A tryptophan sat on one helix of the target, a TPR-like protein from Coprinellus micaceus, with a run of acidic side chains nearby. The binder was an antibody Fv. Every structure and outcome described here came from computation, and no affinity was measured.

Target sequence: MECIMDLEESIWRLREALSLCPPGHEDLSDLLNELAWNLTSRYEAQGLVLDLEESIRLGRESLALQPVGHPGREHSLDTLAKSLHFKPENLDEALQRSRESVSLASPKRSSYCEILMNLANILLRHHERSGAADELEEAISICAEALSLWKATHPLHPKLLALQPFASLRKASFSRSDEVGA

Starting antibody: VH: QVQLQESGPGLVKPSETLSLTCTVSGYFILSLYSWGWIRQPPGKGLEWIGSIDPSGRTYYNPSLKTRVTISVDTSKNQFSLKLSSVTAADTAVYYCARRPSPGGSPSSYSYGGREIWGQGTMVTVSS VL: QSALTQPPSASGSPGQSVTISCTGTSSDVGDLDYVSWYQQHPGKAPKLMIYENVPANSGVPDRFSGSKSGNTASLTVSGLQAEDEADYYCSSLGSNGKLVFGGGTKLTVL

Folding the sequences together gives this model.
């Protein structure tokens, strides 16, 4: 309940800031991205499909304002990829956007772990459709990398740990098949 | 283009309330950032006083928590500091700043490089 | 005493490199989350130089860099120049919203 109340307040404040933001303002793309991120978070909490659809639209608007080299592009890509991956028809684009986000992100920053976690989750969902063993192996490797960068007390660490058993279980099932066929 | 400017009395008597205002120009205070106050006694280091986040939550330095209030006036695009019961130990340069939003969304921490500080204002506590 | 410990001074010759440490000394700062480094010349406001180990913006020279290992964050200034002589502060922003500054390091260019 407190998290939902915080999301509602953040969304309201961001809509006000966005309504007052003139075209071409240097922070416009960041406002769009932050609103998109909060709408996808509310979709995750409440299942309101209109929030997800609005998040995708805002994420595309933010990214359109951010050519290659623009600060914050990796974050707009990450947010858009997360929003896209909830719709099966968008999984290929979600993966593409998430990979570009990782390629732009700095491993020295804490946000890198979050960007890696998003890619790992997208790979797992994409693997569920494709059956591709290399996607599952990549997701496991990415989870291990993210865990090596963050201590157990980091707020996102329990989420990474929850992904790791799922990825390992699917790897074990798939790898035994590969060993026989190879 | 974003600018923060501290204003308020430069001299405050002991036991009274120190009251400062930070005027934000070039940006809307209803945003993705936190807004904070930092001080520096003459010849000494930096001390965080407190911050207010986008949801209106306040965070205060525990050593000052009983004496400090931070608030926002969105109609004036300003935020303020009140520090009660001042003593000579509260003599310092006071800075306002736009800061990353702690405990918020993961993307809010990525905006930490867009931190902006005011020029600072000297406040002396003296009879 | 600050929960983040910096050496009180550091020095180097022009063209050399200097590294300033920032070590967490209590559980309150944890693993040095969201570390920043500030440069302050006398009479001036602090200027953010490094946020999360990289230059904070394009106005910060590439010769300023950061790193982190365990409970210690480091600021490295390479190719030292006279204008680098200043006070340097680290800070850590925790998930609980608490901001902590180090005690400061006076950098002298010899």
């Amino acid at each position: 309940m407190e998290c939902i109340m915080d999301l509602e307040e953040s969304i309201w404040r961001l809509r006000e800031a966005l309504s007052l933001c003139p075209p071409g303002h240097e922070d416009l793309s960041d406002l769009l991205n932050e609103l998109a991120w909060n709408l996808t978070s509310r979709y995750e909490a409440q299942g309101l499909v209109l929030d997800l659809e609005e998040s995708i639209r805002l994420g595309r608007e933010s990214l359109a304002l951010q050519p290659v080299g623009h600060p914050g592009r990796e974050h707009s890509l990450d947010t858009l990829a997360k929003s896209l991956h909830f719709k099966p028809e968008n999984l290929d684009e979600a993966l593409q956007r998430s990979r570009e986000s990782v390629s732009l992100a700095s491993p020295k920053r804490s946000s890198y772990c979050e960007i890696l976690m998003n890619l790992a989750n997208i790979l797992l969902r994409h693997h569920e459709r494709s059956g591709a063993a290399d996607e599952l192996e990549e997701a496991i490797s990415i989870c291990a990398e993210a865990l090596s960068l963050w201590k157990a007390t980091h707020p996102l660490h329990p989420k990474l740990l929850a992904l790791q058993p799922f990825a390992s279980l699917r790897k074990a099932s798939f790898s035994r098949s590969d060993e026989v066929g190879a | 283009q974003v600018q923060l400017q501290e204003s308020g009395p430069g001299l405050v008597k002991p036991s009274e309330t120190l009251s400062l205002t930070c005027t934000v120009s070039g940006y809307f205070i209803l945003s993705l950032y936190s807004w904070g106050w930092i001080r520096q006694p003459p010849g000494k280091g930096l001390e965080w006083i407190g911050s207010i986040d986008p949801s209106g939550r306040t965070y205060y330095n525990p050593s000052l928590k009983t004496r400090v209030t931070i608030s926002v006036d969105t109609s004036k695009n300003q935020f303020s500091l009140k520090l009660s019961s001042v003593t000579a130990a509260d003599t310092a340069v006071y800075y306002c700043a736009r800061r990353p939003s702690p405990g918020g969304s993961p993307s809010s921490y990525s905006y930490g490089g867009r931190e902006i500080w005011g020029q600072g204002t000297m406040v002396t506590v003296s009879s | 005493q600050s929960a983040l410990t910096q050496p009180p001074s550091a020095s180097g010759s022009p063209g050399q490199s200097v590294t300033i440490s920032c070590t967490g000394t209590s559980s309150d700062v944890g693993d040095l989350d969201y570390v920043s480094w500030y440069q302050q010349h006398p009479g001036k406001a602090p200027k953010l130089m490094i946020y999360e180990n990289v230059p904070a913006n394009s106005g910060v020279p590439d010769r300023f860099s950061g790193s982190k290992s365990g409970n210690t964050a480091s600021l490295t200034v390479s190719g030292l120049q006279a204008e680098d002589e200043a006070d340097y502060y680290c800070s850590s922003l925790g998930s609980n919203g608490k901001l902590v500054f180090g005690g400061g390091t006076k950098l002298t260019v010899l």

Numbering is sequential along each chain, not by an antibody scheme. Antibody residues are labelled heavy or light; all others belong to the target.

## Heavy 55 and 114, light 52

The first mutant was heavy Ser55→Asp/Arg114→Ile with light Glu52→Trp. The serine had grazed Glu9 and Arg13, the arginine had formed salt bridges with Asp27 and Asp30, and the glutamate had lain against Arg109 and hydrogen-bonded to Ser110.

The predicted strength of binding shrank sharply. No reliable pose emerged, plausibly because charges complementary to the target had been removed from both chains.

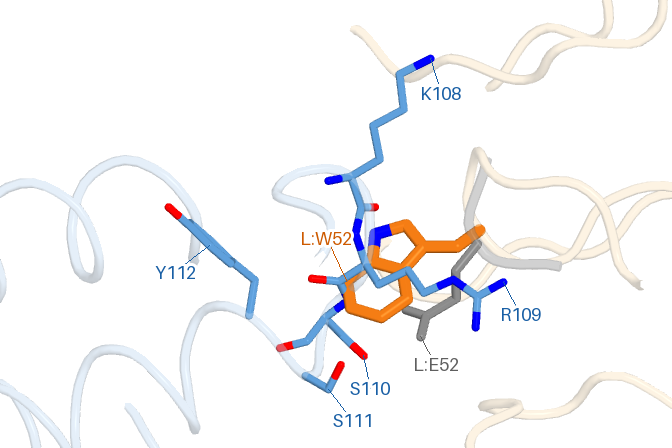
Light Glu52→Trp is laid onto the earlier pose near Arg109 and Ser110, with the old side chain gray, the new one orange and target residues blue. Each close-up shows one of several predicted models, with close polar atoms joined by dashes; the text counts only contacts that most of the models share.

## Heavy 105 and 106

Heavy Ser105→Thr/Pro106→Tyr changed neighbours in CDR-H3. Both had rested on Trp37, the serine also hydrogen-bonding to Glu34 and the proline touching Glu114.

Carrying these swaps, the antibody was essentially unchanged in predicted binding, and they were not kept. In a shifted pose, the tyrosine gained His75 and a hydrogen bond to Asp78, while the threonine lost the bond to Glu34. Gain and loss may have cancelled.

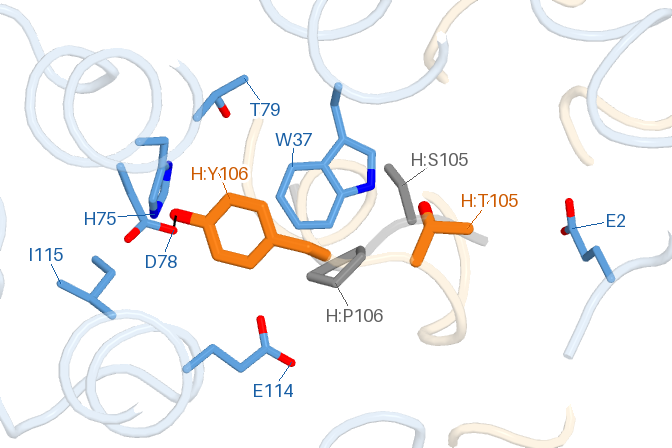
Heavy Ser105→Thr/Pro106→Tyr is shown with Trp37, His75, Asp78 and Glu114.

## Heavy 33 and 111

Heavy Tyr33→Ala/Tyr111→Asn removed rings that had, respectively, brushed Asp27 and leaned on Asp30.

Predicted recognition was poorer than in the best design so far, still the starting antibody. The alanine made no lasting contact and the asparagine scarcely reached Asp30, suggesting that smaller side chains left this acidic surface poorly covered.

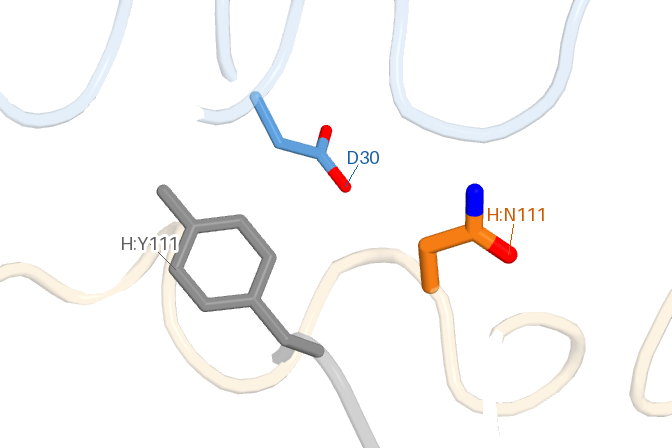
Heavy Tyr111→Asn is shown beside Asp30, with the old binder laid onto the new pose.

## Heavy 98 and 114, light 34

Heavy Arg98→Glu/Arg114→Trp came with light Tyr34→Glu. Both arginines had paired with Asp27, heavy Arg114 also with Asp30, and the tyrosine had touched Ser110.

The mutant was classed as strongly affinity-reducing in the prediction, and no dependable pose was found. Losing the arginines and setting a carboxylate near the aspartates probably turned attraction into repulsion.

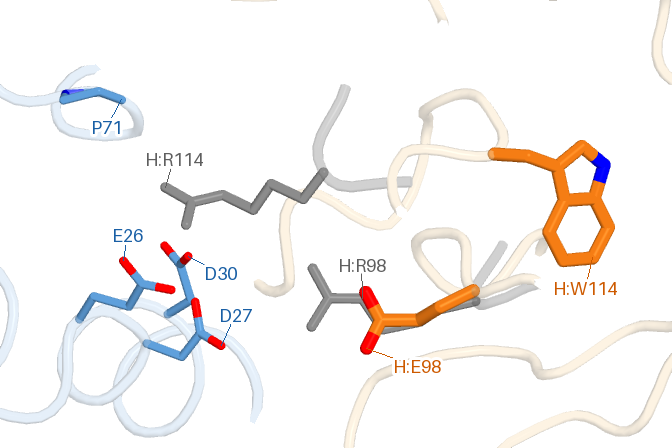
Heavy Arg98→Glu/Arg114→Trp is laid onto the earlier pose near Glu26, Asp27 and Asp30.

## Heavy 104 and 111

In heavy Gly104→Leu/Tyr111→Arg, the glycine had had no steady partner and the tyrosine had rested on Asp30.

Binding was expected to increase, and this became the best design so far. The arginine stayed against Asp30 and formed a salt bridge with Glu34, while the leucine's backbone hydrogen-bonded to Trp37. Heavy Arg98 lost its bridge to Asp27. A long, positive side chain seemed well suited to the acidic helix, although neither swap was tested alone.

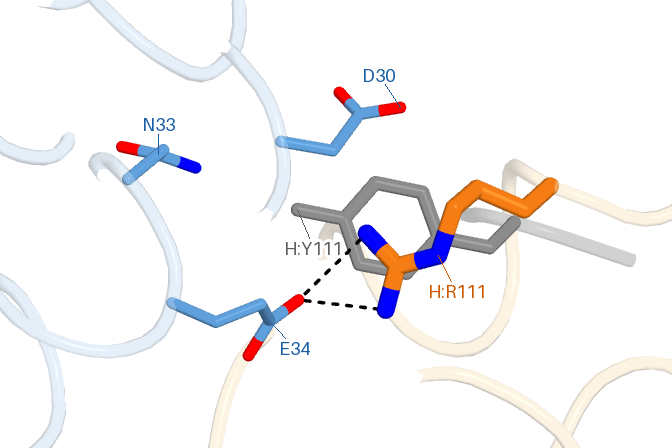
Heavy Tyr111→Arg is shown with Asp30, Asn33 and Glu34.

## Heavy 28, 30 and 111

Next came heavy Phe28→Tyr/Leu30→Val/Arg111→Asp. The phenylalanine had nestled among Ala17, Cys21, His25 and Leu31, the leucine had skimmed Arg13, and the arginine had bridged to Glu34.

The computed strength of binding fell steeply. The pose moved, leaving the tyrosine on Leu20, the valine just reaching Ala17 and the aspartate away from Asp30 and Glu34. Repulsion from those acids was a likely contributor.

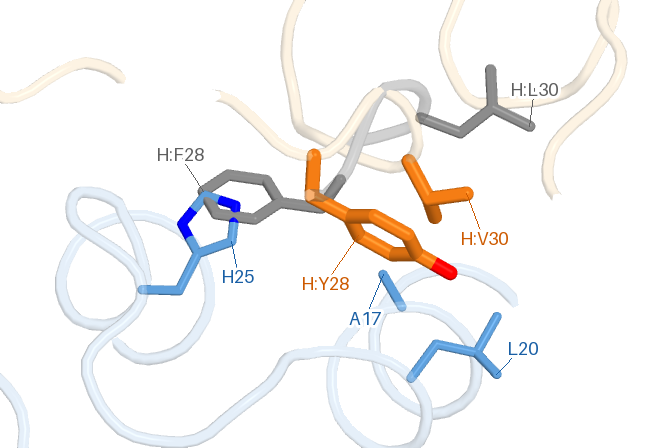
Heavy Phe28→Tyr/Leu30→Val is shown near Ala17, Leu20 and His25, with the old binder laid onto the new pose.

## Heavy 32, 98 and 114

Heavy Leu32→His/Arg98→Lys/Arg114→Tyr replaced a leucine seated against Asp27, Asp30, Leu31 and Glu34. Heavy Arg98 had only grazed Asp27, whereas heavy Arg114 had bridged to Asp27 and Asp30.

With these swaps, the antibody was impaired in predicted binding. In an altered pose, the histidine merely brushed Leu14 and Leu31, and neither lysine nor tyrosine held a partner. New light-chain bonds to Arg109 apparently could not repay the lost packing and salt bridges.

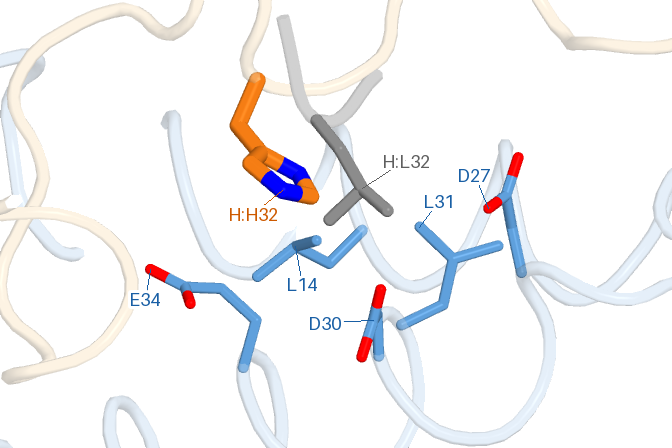
Heavy Leu32→His is shown among Leu14, Asp27, Asp30, Leu31 and Glu34.

## Heavy 104 and 111, light 31

Heavy Leu104→Gly/Arg111→Tyr restored the starting residues, alongside light Asp31→Arg. The leucine's backbone had bonded to Trp37, the arginine had paired with Glu34, and the aspartate had touched Lys151 and hydrogen-bonded to Thr153.

Modelled recognition fell below that of the best design so far. The tyrosine met Asp30 without any salt bridge, and the glycine barely reached Glu2. Light Arg31 found no partner, perhaps because its charge suited Lys151 poorly.

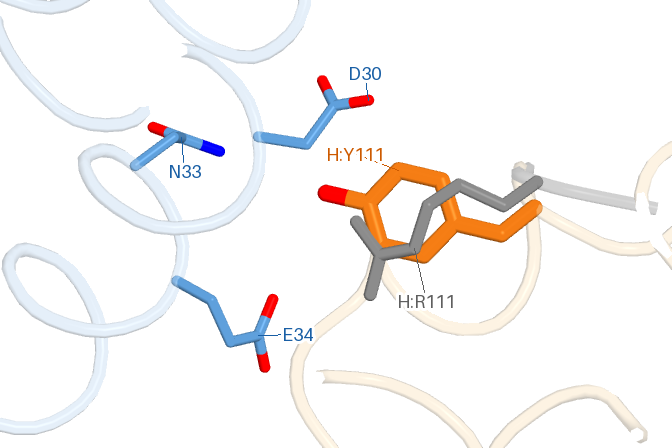
Heavy Arg111→Tyr is shown with Asp30, Asn33 and Glu34.

## Heavy 32 and 104, light 31

Heavy Leu32→Tyr/Leu104→Val was joined by light Asp31→His. Heavy Leu32 had spanned Asp27 to Glu34, heavy Leu104 had bonded to Trp37 through its backbone, and the aspartate had met Lys151 and Thr153.

The prediction placed this mutant in the affinity-reducing class. The valine packed against Trp37 and the histidine against Leu156, but the tyrosine retained only Leu31. A ring may have fitted that spot less well than leucine.

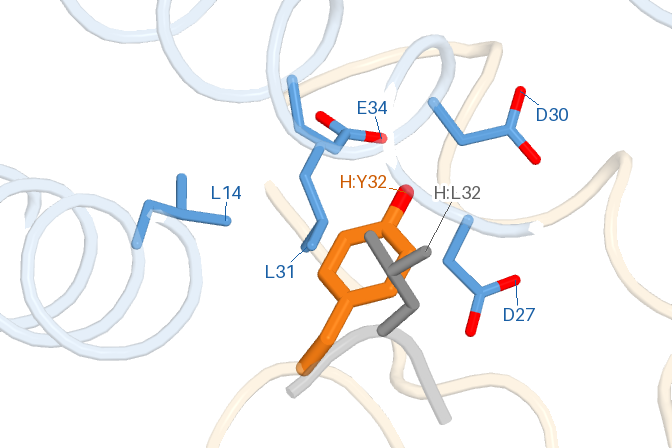
Heavy Leu32→Tyr is shown among Asp27, Asp30, Leu31 and Glu34.

## Heavy 55, 104 and 110

In heavy Ser55→Lys/Leu104→Gly/Ser110→Gly, the first serine had skimmed Glu9 and Arg13, the leucine had bonded to Trp37, and the second serine had hydrogen-bonded to His75.

Binding was expected to stay level, so the best design so far stood. The lysine reached Asp6, and the glycines made only glancing contacts. Unless the lysine masked a loss, this suggested that heavy Arg111 had mattered more than heavy Leu104 in the earlier gain.

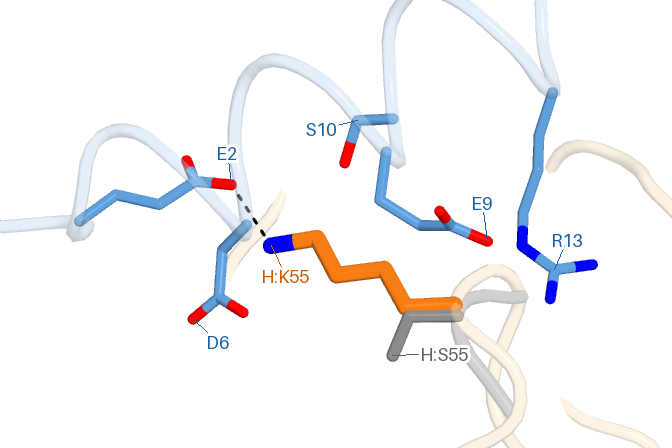
Heavy Ser55→Lys is shown with Asp6, Glu9 and Arg13.

## Heavy 31, 54 and 56

Heavy Ser31→Ala/Pro54→Tyr/Gly56→Asp lay in CDR-H1 and CDR-H2. The serine had brushed Ala17 and Leu31, the proline's backbone had hydrogen-bonded to Arg13, and the glycine had lacked a steady contact.

The predicted strength of binding grew, and the swaps were carried forward. The tyrosine lay against Ser10 and Arg13, the aspartate formed a salt bridge with Arg13, and the alanine lightly touched nearby residues, including Leu14. Giving that arginine both an aromatic face and a countercharge probably helped.

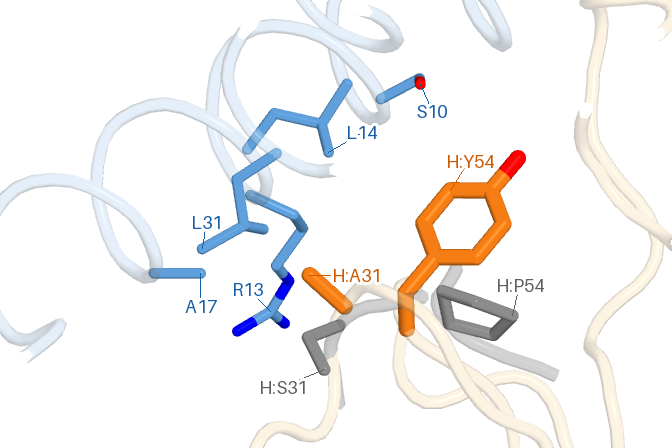
Heavy Ser31→Ala/Pro54→Tyr is shown with Ser10, Arg13, Leu14 and Ala17.

## Heavy 99, 107 and 110

Heavy Arg99→Trp/Ser107→Tyr/Ser110→Gly followed. The arginine had had no steady partner. Heavy Ser107 had hydrogen-bonded to Asn33 and Glu34 and touched His75, which heavy Ser110 now only grazed.

Carrying these swaps, the antibody improved in predicted binding and became the best design so far. The tyrosine settled against Trp37, His75 and Asp78, hydrogen-bonding to Asp78 and Thr79. Its ring seemed the likeliest contributor, since the tryptophan made no lasting contact and the glycine just brushed Arg109.

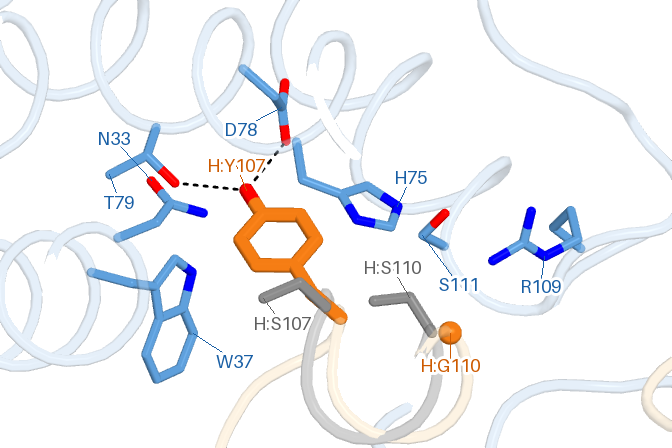
Heavy Ser107→Tyr/Ser110→Gly is shown with Trp37, His75, Asp78, Thr79 and Arg109.

## Heavy 27 and 107, light 53

Heavy Tyr27→Ile/Tyr107→Phe was combined with light Asn53→Arg. Heavy Tyr27 had covered Leu20, Cys21, Pro22 and His25, heavy Tyr107 had sat by Trp37 with bonds to Asp78 and Thr79, and the asparagine had skimmed Lys108.

Predicted recognition surpassed that of the best design so far, and the swaps were kept. The isoleucine held only Pro22. The phenylalanine gave up the hydrogen bonds but extended its packing to Ser111 and Glu114, so the hydroxyl appeared dispensable. The arginine bonded to the backbone of Pro107 and Lys108, plausibly securing that loop.

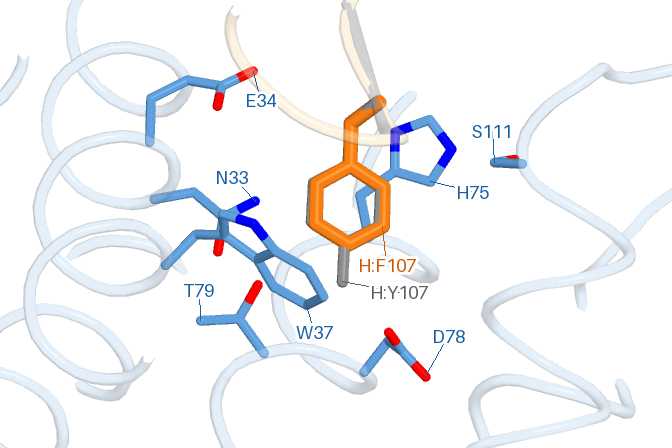
Heavy Tyr107→Phe is shown with Trp37, His75, Asp78, Thr79 and Ser111.

## Heavy 32 and 104, light 31 again

Heavy Leu32→Ser/Leu104→Pro came with light Asp31→Arg. Heavy Leu32 had rested on Asp27, Leu31 and Glu34, heavy Leu104 now on Leu14 and Glu34, and the aspartate on His154.

This mutant was predicted to be strongly affinity-reducing. The pose shifted, the serine scarcely touched Leu14 and Glu34, and the proline and arginine had no steady partners. Removing both leucines probably stripped nonpolar cover from the target's helices.

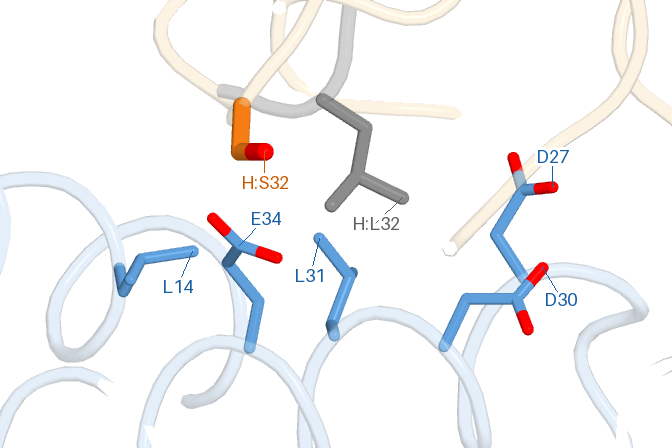
Heavy Leu32→Ser is shown among Leu14, Asp27, Leu31 and Glu34.

## Heavy 107 and 111, light 53

Heavy Phe107→Tyr/Arg111→Tyr and light Arg53→Asn all restored earlier residues. The phenylalanine had packed by Trp37 and His75, the heavy arginine had bridged to Asp30 and Glu34, and the light arginine had gripped the backbone of Pro107 and Lys108.

Binding was expected to decrease. In a shifted pose, heavy Tyr107 regained its hydrogen bonds, but heavy Tyr111 merely brushed Arg109 and the asparagine touched Lys108 without bonding. The lost arginine interactions likely outweighed anything the hydroxyl offered.

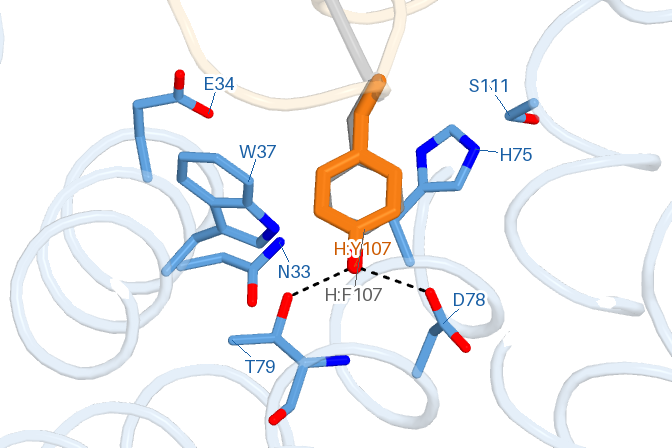
Heavy Phe107→Tyr is shown with Trp37, His75, Asp78 and Thr79.

## Heavy 32, 105 and 111

In heavy Leu32→Met/Ser105→His/Arg111→Tyr, all the original residues had met Glu34: the leucine by packing, the serine by a hydrogen bond, and the arginine by a salt bridge, with another to Asp30.

The modelled strength of binding dropped greatly. Methionine packed broadly and histidine bonded to Glu34 and Trp37, but the tyrosine only leaned on Asp30. The pose moved, and contacts with Ser10 and Pro22 disappeared. Local gains apparently could not offset the missing charge and the displacement.

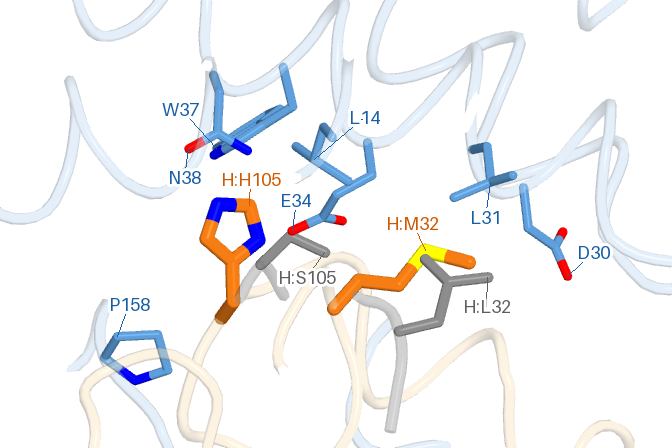
Heavy Leu32→Met/Ser105→His is shown with Leu14, Leu31, Glu34 and Trp37.

## Heavy 98, light 31 and 33

Heavy Arg98→Met accompanied light Asp31→Ser/Asp33→Tyr. The arginine had grazed Glu26 and Asp27. Both aspartates had met His154, light Asp33 through a hydrogen bond.

So altered, the antibody was severely impaired in predicted binding. The tyrosine spread across Trp150, His154, His157 and Leu160, while the serine brushed His157 and the methionine had no partner. The pose shifted, costing heavy-chain contacts with Leu14, Pro22 and Leu31. The contacts did not reveal which swap was responsible.

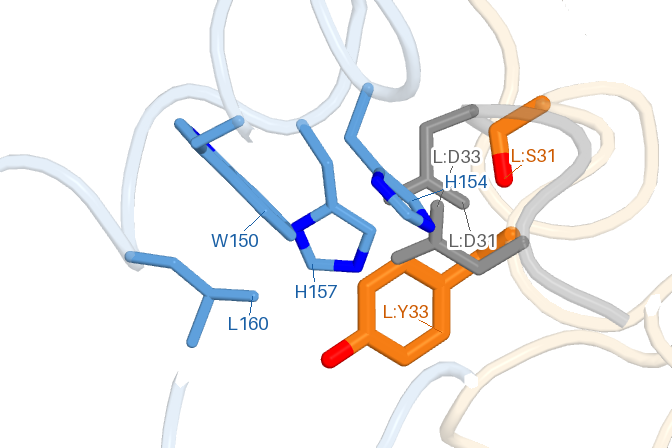
Light Asp31→Ser/Asp33→Tyr is shown with Trp150, His154, His157 and Leu160.

## What the target asked of a binder

The best design overall carried heavy Tyr27→Ile/Ser31→Ala/Pro54→Tyr/Gly56→Asp/Arg99→Trp/Gly104→Leu/Ser107→Phe/Ser110→Gly/Tyr111→Arg and light Asn53→Arg. It was predicted to bind far better than the starting antibody, with a confidently modelled interface.

Final antibody: VH: QVQLQESGPGLVKPSETLSLTCTVSGIFILALYSWGWIRQPPGKGLEWIGSIDYSDRTYYNPSLKTRVTISVDTSKNQFSLKLSSVTAADTAVYYCARWPSPGLSPFSYGRGGREIWGQGTMVTVSS VL: QSALTQPPSASGSPGQSVTISCTGTSSDVGDLDYVSWYQQHPGKAPKLMIYERVPANSGVPDRFSGSKSGNTASLTVSGLQAEDEADYYCSSLGSNGKLVFGGGTKLTVL

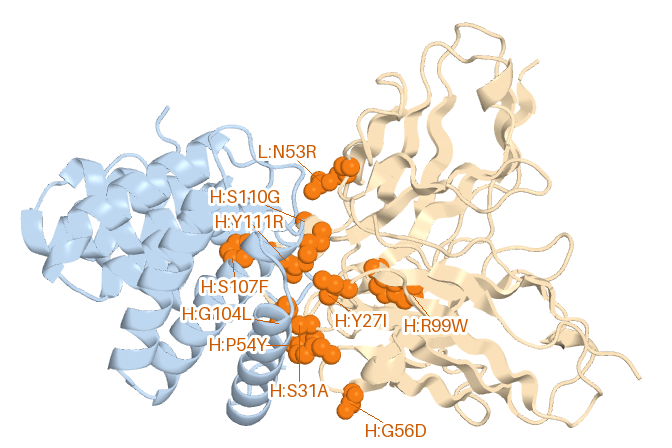
The final complex is shown with the target pale blue, the antibody pale orange and side chains that differ from the start as orange spheres.

Because swaps came in groups, each position's role remained an inference. The predictions favored arginines at heavy 111 and 114 facing Asp27, Asp30 and Glu34, with leucine at heavy 32 against Leu31. They favored an aromatic ring at heavy 107 beside Trp37 and His75, with no need for a hydroxyl, and tyrosine at heavy 54 with aspartate at heavy 56 around Arg13. On the light chain, they favored Glu52 and Arg53 along the loop from Pro107 to Ser110, and aspartates at 31 and 33 near His154.

The predictions disfavored mutants that removed those arginines, placed carboxylates opposite the acidic helix, or replaced heavy Leu32, whether with a ring, serine or methionine. Extra local contacts were also a poor bargain when the antibody shifted and lost its hold elsewhere.